Side-chain swaps in a nanobody against an anti-sigma-factor antagonist

The target was an anti-sigma-factor antagonist from Conexibacter woesei.

Target sequence: MRADHGYHLFSADVRLGTGGHVVTLAGELDLAGVTALDTCIARLSPRADELVLDFGELRFIDANGLHAIASAAGRVAAGGGSLTISSPRPACRRLLDLVGFDRIVAVRP

Starting nanobody, numbered sequentially rather than by an antibody scheme: QVQLQESGGGLVQAGGSLRLSCAASGTIFSINPMGWYRQAPGKERELVASILPDGFANYADSVKGRFTISRDNAKNTVYLQMNSLKPEDTAVYYCAVIVLSRGDADDVREYWGQGTQVTVSS

The predicted pose of the binder on its target:
Amino acid sequence: MRADHGYHLFSADVRLGTGGHVVTLAGELDLAGVTALDTCIARLSPRADELVLDFGELRFIDANGLHAIASAAGRVAAGGGSLTISSPRPACRRLLDLVGFDRIVAVRP
Amino acid sequence: QVQLQESGGGLVQAGGSLRLSCAASGTIFSINPMGWYRQAPGKERELVASILPDGFANYADSVKGRFTISRDNAKNTVYLQMNSLKPEDTAVYYCAVIVLSRGDADDVREYWGQGTQVTVSS
């Protein structure tokens, strides 16, 4: 599989925020990006009480991406932390609203 | 053209059970999220349960432990098993499929059924 990963390459870039780590997600989050996301969150979650996934540059997410985030949120919560989504673009926000994703992972502007 | 048809609604006494079905045609359910939603008179439509293609399910707090969503991707069908029904569950129940498109369209495509009435009497 080559074409999907190459035109809106998924990336997860870590920065420190006021209350903990912020991970800026960019590109398209599908099955090809799930391992990178999981690895990033697994490395950060032991060190942070709060982990924010900034969706501002995320152009697309599919069901594989949603499940990966839901699973990661559960693991972070089991370790005593929290996972929050911030700044989803309009199409992604609508998807999150329609599936009720805010009942699993906190979502903010 | 995606078409959704709900069935299984009706009148039931409090404490009873119903099983809703939603059959779809015109798209592949196996890659798209689906959900059950309800709207009572004078209220906004609310999510009851959603389910991802792999079976990961999400529920409204008001129905957790009483309702179960499931899907049979081979039959393009989603189900809602409703147990321990209460009068406040009375509503029109809608199923929906949310079709994900890669092309960076600014909209998610939603397809809705026409609804099935569930009435729970005390």
């Amino acid at each position: 599989m080559r074409a999907d990963h190459g035109y809106h390459l998924f990336s997860a870039d870590v920065r420190l925020g006021t209350g903990g780590h912020v991970v800026t997600l960019a590109g398209e989050l599908d099955l090809a990006g799930v391992t990178a996301l999981d690895t990033c969150i697994a490395r950060l979650s032991p060190r942070a009480d709060e982990l924010v996934l900034d969706f501002g540059e995320l152009r697309f997410i599919d069901a594989n991406g949603l499940h990966a985030i839901a699973s990661a949120a559960g693991r972070v919560a089991a370790g005593g932390g929290s996972l929050t989504i911030s700044s989803p673009r309009p199409a992604c926000r609508r998807l999150l609203d329609l599936v009720g994703f805010d009942r699993i992972v906190a979502v903010r502007p | 053209q995606v078409q959704l048809q709900e069935s299984g609604g009706g009148l039931v006494q409090a404490g009873g059970s119903l099983r809703l079905s939603c059959a779809a045609s015109g798209t592949i359910f196996s890659i798209n999220p689906m959900g059950w939603y309800r709207q009572a008179p004078g209220k906004e439509r609310e999510l009851v349960a959603s389910i991802l293609p792999d079976g990961f399910a999400n529920y409204a707090d008001s129905v957790k432990g009483r309702f179960t969503i499931s899907r049979d991707n081979a039959k393009n069908t989603v189900y809602l098993q409703m147990n321990s029904l209460k009068p406040e569950d009375t509503a029109v129940y809608y199923c929906a499929v949310i079709v994900l498109s890669r092309g960076d369209a600014d909209d998610v495509r939603e397809y809705w059924g026409q609804g099935t009435q569930v009435t729970v009497s005390s």

All structures and binding effects described here were computed, and none was measured.

Trial 1. The binder received L52S and D54L in CDR2 and L100K in CDR3. L52 had packed against target L66 and H67, D54 had hydrogen-bonded to that histidine, and L100 had rested on target D62 and L95. In the prediction, the swaps appeared highly detrimental to binding, and they were dropped. The variant could not be placed reliably on the target. Making two interface leucines polar while removing a hydrogen bond may have cost too much contact at once.

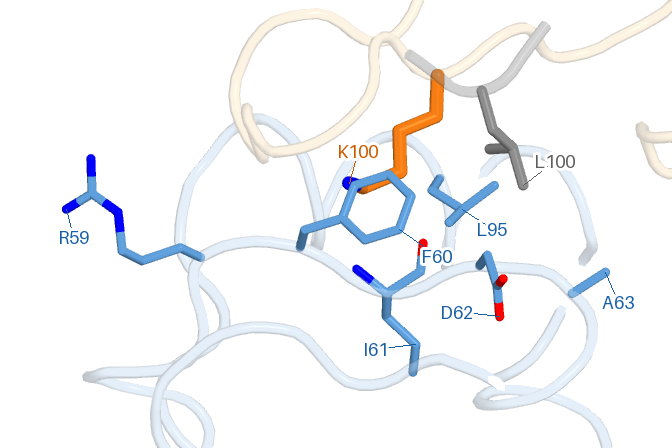
L100K overlaid on the earlier pose near target F60, D62 and L95, with the old side chain gray, the new one orange and target residues blue. Dashes in these pictures mark polar contacts in a single prediction; the text counts only contacts that most of the models share.

Trial 2. L52H, N58H and Y59R all fell in the binder's CDR2. L52 had lain against target L66 and H67, N58 had hydrogen-bonded to the backbone of target V99 and G100, and Y59 had grazed target R103. Once these swaps were made, the binder was predicted to grip far more loosely than the starting design, which was retained. No trustworthy pose emerged. The rigid, polar histidine rings perhaps fitted poorly, although no single swap could be blamed.

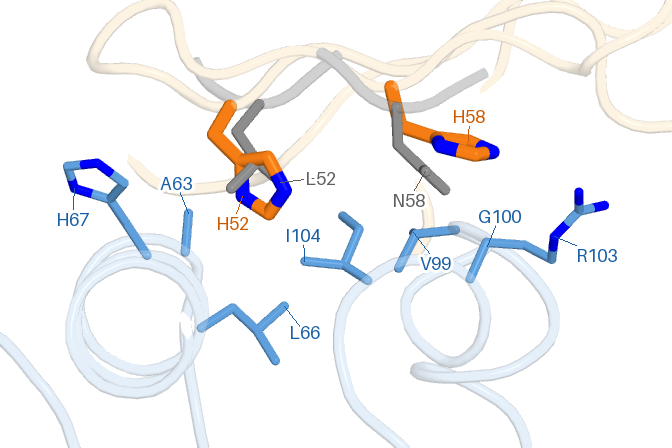
N58H and L52H with target L66, H67, V99 and G100.

Trial 3. D54L in CDR2 was combined with R102N and E110D in CDR3. Binder D54 had hydrogen-bonded to target H67, R102 had formed salt bridges with target E28 and D30, and E110 had paired with target R94. The prediction made this set a heavy loser for binding, and it was discarded. The new contacts were too uncertain to describe. Asparagine lacks arginine's charge and aspartate has less reach than glutamate, so lost charge pairing was a plausible cause.

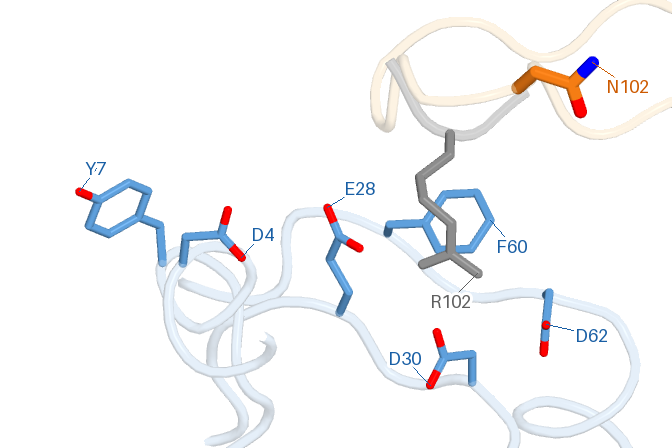
R102N with target E28, D30 and F60.

Trial 4. L100I, S101D and D104G altered the binder's CDR3. L100 had contacted target D62 and L95, S101 had brushed target F60, and D104 had lacked a steady partner. This variant's computed binding was stronger than that of the starting design, making it the best design so far. I100 kept the leucine's contacts and added target F60, while D101 and G104 made no lasting contact. Isoleucine, which branches nearer the backbone, may have suited this largely nonpolar patch, though the other swaps could have helped by reshaping the loop.

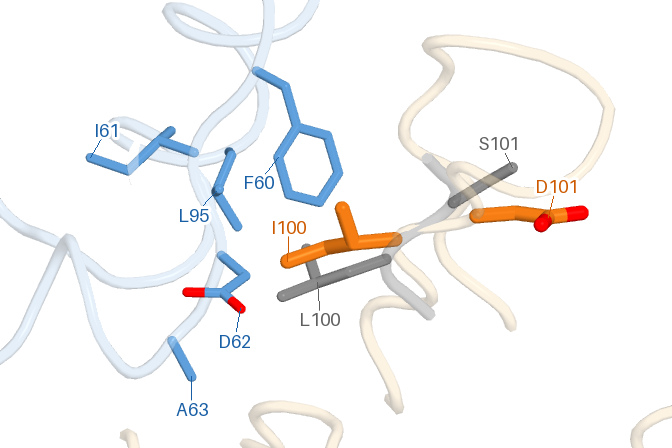
L100I and S101D with target F60, D62 and L95.

Trial 5. G103A added a methyl group at a CDR3 position that had made no steady contact with the target. Applied to this binder, it yielded predicted binding about equivalent to that of the best design so far, and it was not kept. The alanine also stayed clear of the target, presumably leaving the methyl nothing to pack against or obstruct.

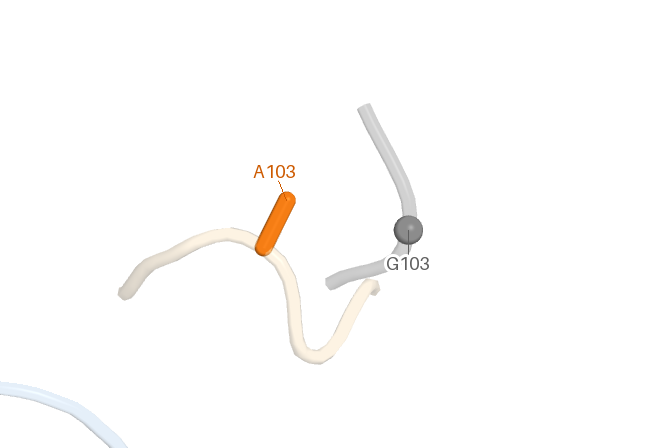
G103A with the old binder overlaid on the new pose and no target residue near enough to draw.

Trial 6. D54E in CDR2 came with R102D and D106P in CDR3. Binder D54 had engaged target H67, and R102 had faced the target's acidic E28 and D30. In silico, the swaps lowered affinity sharply, and they were rejected. E54 only skimmed target N64, D102 lay on target F60 without salt bridges, and P106 grazed target R59. Binder F56 also lost its contact with target H67. Placing a negative charge near two acids was the likeliest problem, though proline may also have constrained the loop.

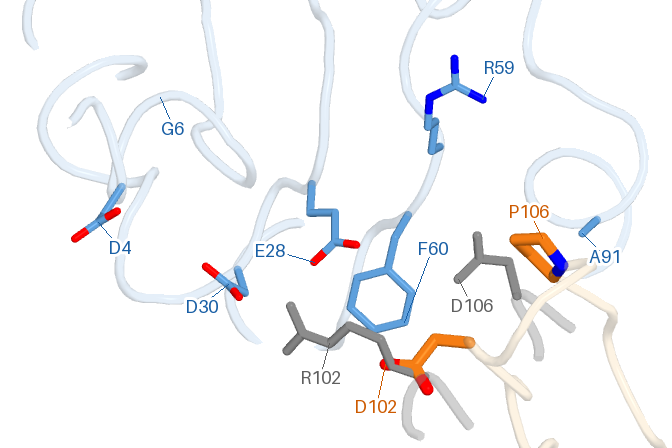
R102D and D106P with target E28, D30, R59 and F60.

Trial 7. F56I replaced a CDR2 ring that had lain against target H67, A70 and I104. The swap appeared beneficial to predicted binding, and the variant became the best design so far. I56 kept target H67 and A70 but gave up I104. Binder framework residue L47 gained packing against target V99 and R103, plus a backbone hydrogen bond with the latter. Meanwhile, binder N58 lost its hydrogen bond to target G100, and binder V108 left target A91. The smaller side chain may have let the whole nanobody settle differently, with gains outweighing losses.

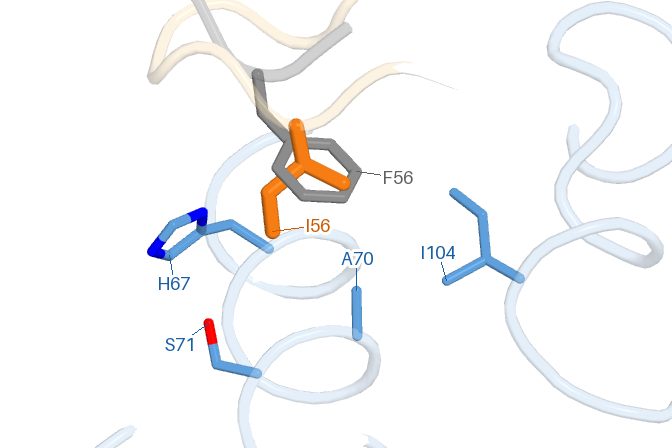
F56I with target H67, A70 and I104.

Trial 8. The binder took S50I and N58W in CDR2 and R102W in CDR3. S50 and N58 had both hydrogen-bonded to the backbone of target V99, N58 also to target R103, and R102 had paired with target E28 and D30. With these swaps made, the binder was expected to grip more loosely than the best design so far, so they were dropped. W58 packed broadly and bonded to the target backbone, but I50 lacked serine's hydrogen bond and W102 merely brushed target F60. Binder P33 and L47 also lost target V99. The missing polar interactions probably outweighed the added packing.

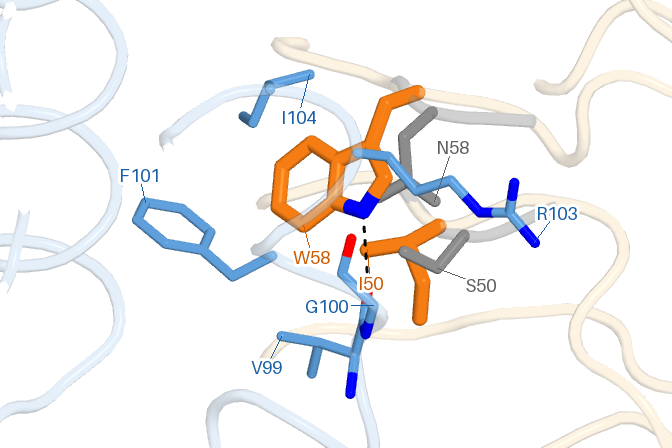
N58W and S50I with target V99, G100, F101, R103 and I104.

Trial 9. I98L, D106N and V108I were conservative swaps in the binder's CDR3. I98 had touched target L98 and V99, D106 had formed a salt bridge with target R94, and V108 had contacted target L95 and made a backbone hydrogen bond with R94. The set was a predicted loser by a wide margin and was left behind. N106 found target F60, A91 and the backbone of I61, while binder L98 and I108 kept only target L98 and L95, respectively. Losing those links to target R94 may have mattered, as may a shift of the loop.

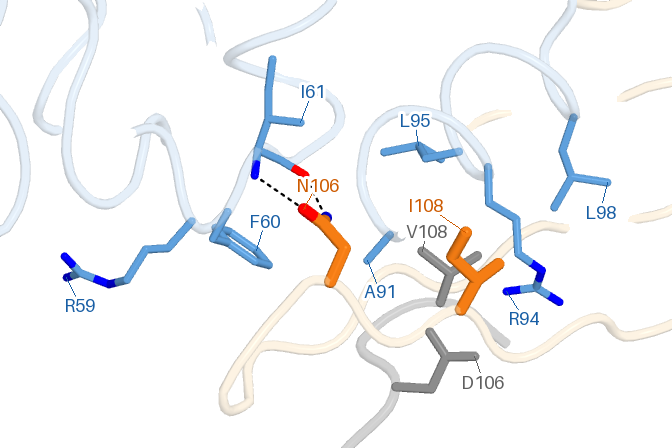
D106N and V108I near target F60, A91, R94 and L95, with the old binder overlaid on the new pose.

Trial 10. A57W and N58L in CDR2 were joined by D101N in CDR3. Binder A57 had lacked a steady contact, N58 had hydrogen-bonded to target V99 and R103, and D101 had grazed target F60. This variant's modelled binding was far weaker than that of the best design so far, which stood. L58 packed against target G100 and I104 without hydrogen bonds, W57 found no partner, and N101 still only grazed F60. Binder L47 lost its hold on target V99 and R103, although CDR3 gained some packing. Leucine may have compensated poorly for the lost bonds, or the bulky tryptophan may have disturbed CDR2.

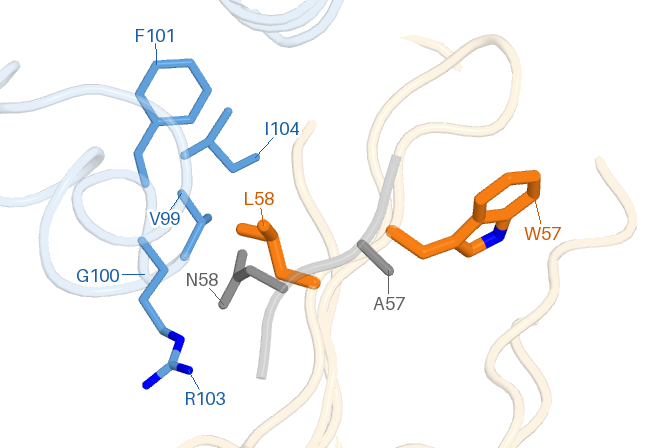
N58L and A57W with target V99, G100, R103 and I104.

Trial 11. L52M and D54H changed CDR2, and I100D changed CDR3. Binder L52 had touched target L66 and H67, D54 had touched the same histidine, and I100 had sat against target F60, D62 and L95. Applied together, the swaps yielded a much looser predicted binder and were abandoned. No dependable pose was found. An aspartate between hydrophobic side chains and beside target D62 was a plausible cause, though its effect was not isolated.

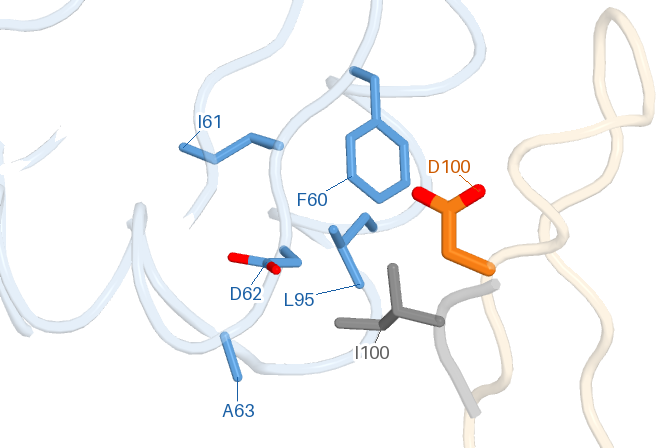
I100D with target F60, D62 and L95.

Trial 12. D107S removed a charge from a CDR3 residue that had leaned on target F60. In silico, the swap left affinity essentially unaltered, and it was not adopted. Serine made the same contact, which suggested that the carboxylate had contributed little there.

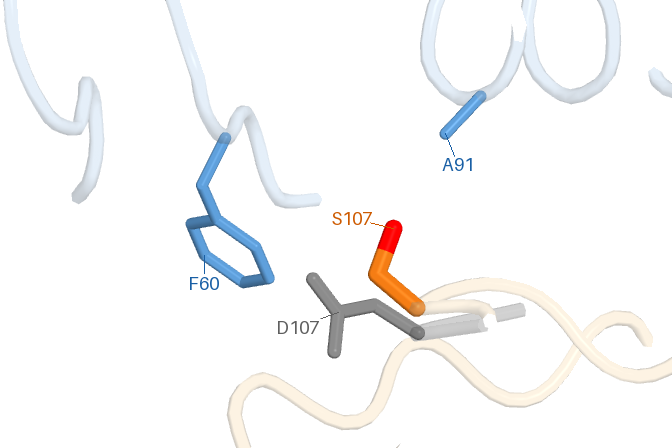
D107S with target F60 and A91.

Trial 13. I56F restored the original CDR2 ring, alongside N58I in CDR2 and G103D in CDR3. Binder I56 had contacted target H67 and A70, N58 had hydrogen-bonded to target V99 and R103, and G103 had lacked a partner. The combination appeared beneficial to predicted binding and became the best design so far. F56 regained target I104, I58 packed against target G100, F101, R103 and I104, and binder D103 made no steady contact. The asparagine's hydrogen bonds and binder L47's contacts were lost. F56 and I58 may have compensated by forming a joint hydrophobic surface around target I104, which would explain why the preferred residue at 56 seemed to depend on its neighbors.

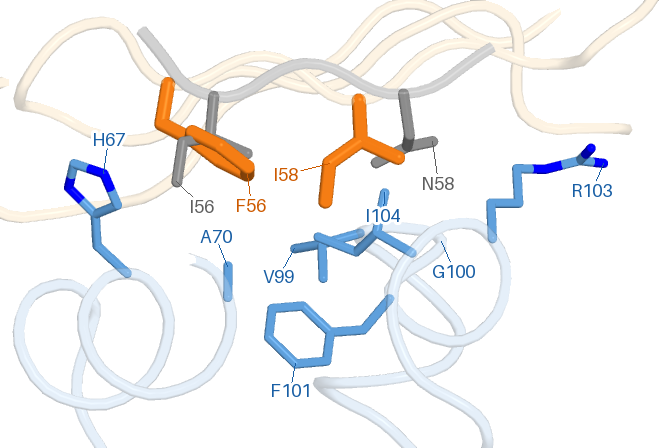
N58I and I56F with target H67, A70, F101, R103 and I104.

Trial 14. F56M and Y59F in CDR2 accompanied A105P in CDR3. Binder F56 had covered target H67, A70 and I104, Y59 had brushed target R103, and A105 had rested on target R59. Once swapped, the binder was predicted to grip about as tightly as the best design so far, which stayed in place. M56 kept target H67 and A70, F59 still brushed target R103, and P105 lost its contact. Flexible, nonpolar methionine seemed an adequate substitute for the ring in this combination.

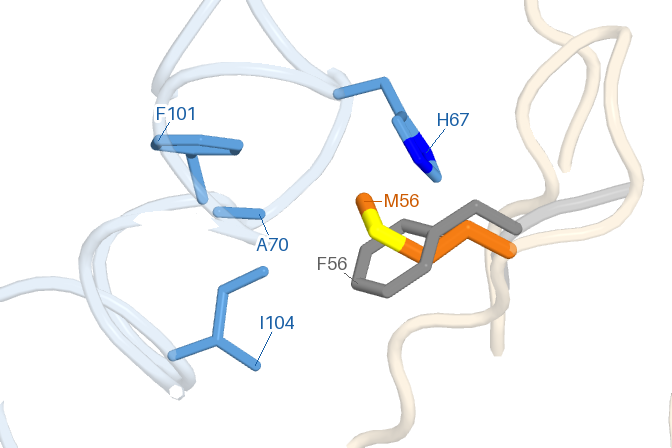
F56M with target H67, A70 and I104.

Trial 15. D54E, now alone, lengthened a CDR2 side chain that had both packed against and hydrogen-bonded to target H67. The prediction rated it neutral for binding, and it was not carried forward. Glutamate kept the packing without the hydrogen bond. That bond therefore seemed dispensable here, which pointed toward the CDR3 swaps as the trouble in trial 6.

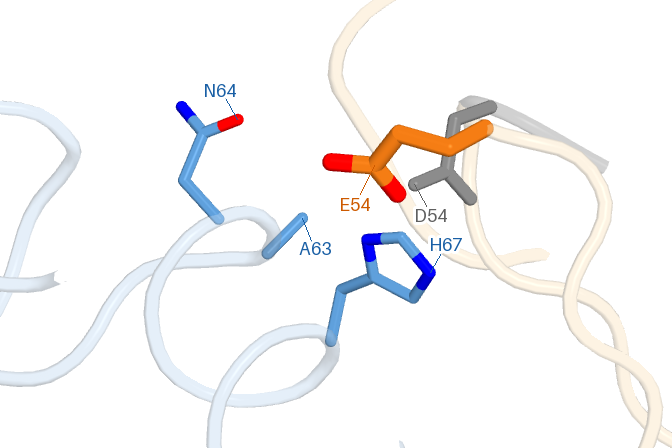
D54E with target A63, N64 and H67.

Trial 16. D106H changed a CDR3 residue that by now had only glancing contact with target R89 and A91. The variant's computed binding was on par with that of the best design so far, so aspartate stayed. Histidine made no steady contact. Binder D106 no longer paired with target R94 in this design, so there was probably little to lose.

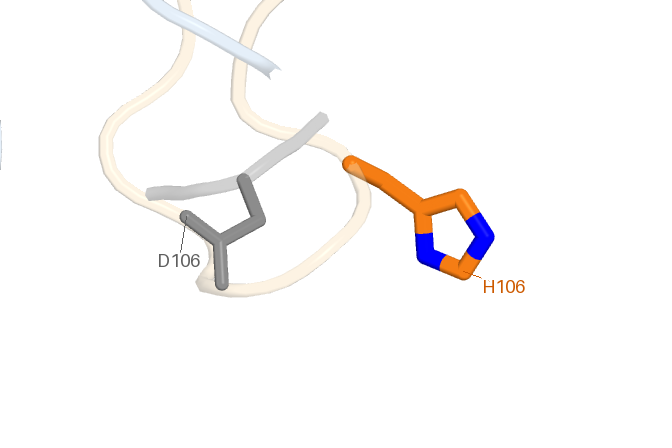
D106H with the old binder overlaid on the new pose and no target residue within drawing range.

Trial 17. D54S shortened the CDR2 aspartate that had hydrogen-bonded to target H67. Applied to this binder, it yielded roughly equivalent predicted binding and was not retained. Serine preserved both the bond and the packing, and binder V108 gained contact with target R94. A negative charge was apparently unnecessary at position 54.

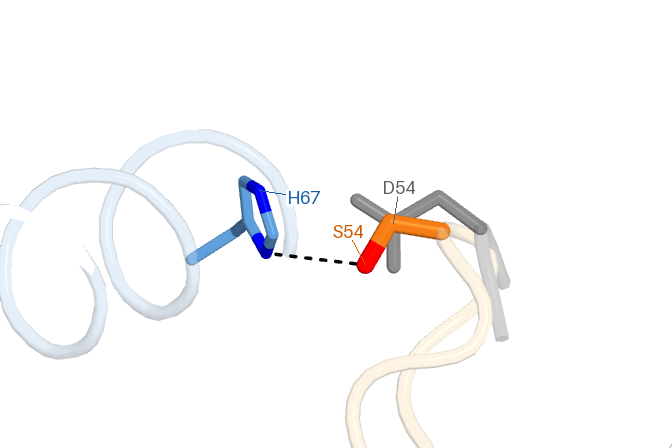
D54S with target H67.

The best design overall came from trial 13 and was predicted to bind far better than the start, with a confidently modelled interface. It carried N58I, L100I, S101D, G103D and D104G.

Final sequence: QVQLQESGGGLVQAGGSLRLSCAASGTIFSINPMGWYRQAPGKERELVASILPDGFAIYADSVKGRFTISRDNAKNTVYLQMNSLKPEDTAVYYCAVIVIDRDGADDVREYWGQGTQVTVSS

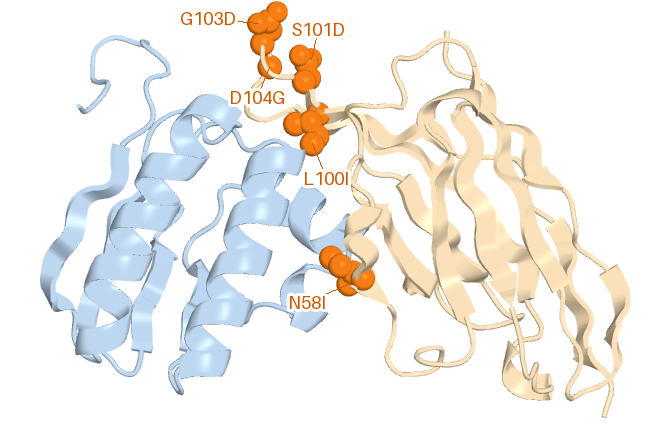
The whole final complex, with the target pale blue, the binder pale orange and side chains that differ from the start as orange spheres.

Against this target, the predictions favored hydrophobic packing supported by specific polar contacts. In CDR2, that meant leucine at 52 against target L66 and H67, a nonpolar residue at 56 against target H67 and A70, and isoleucine at 58, together with F56, against target I104. In CDR3, it meant isoleucine at 98 on target L98 and at 100 on target F60 and L95, with R102 pairing with target E28 and D30, and E110 with target R94. Binder Y37 and S50 supplied hydrogen bonds to the backbone of target L98 and V99. Binder position 54 accepted serine or glutamate, and positions 103, 106 and 107 tolerated the single swaps tried.

The predictions disfavored designs that put a charge at binder position 100, replaced L52 or removed R102. Shape also seemed to matter, since designs with leucine, tryptophan or histidine at 58, or leucine at 98, fared worse. These warnings all came from combined swaps, so each remained an inference about the individual position.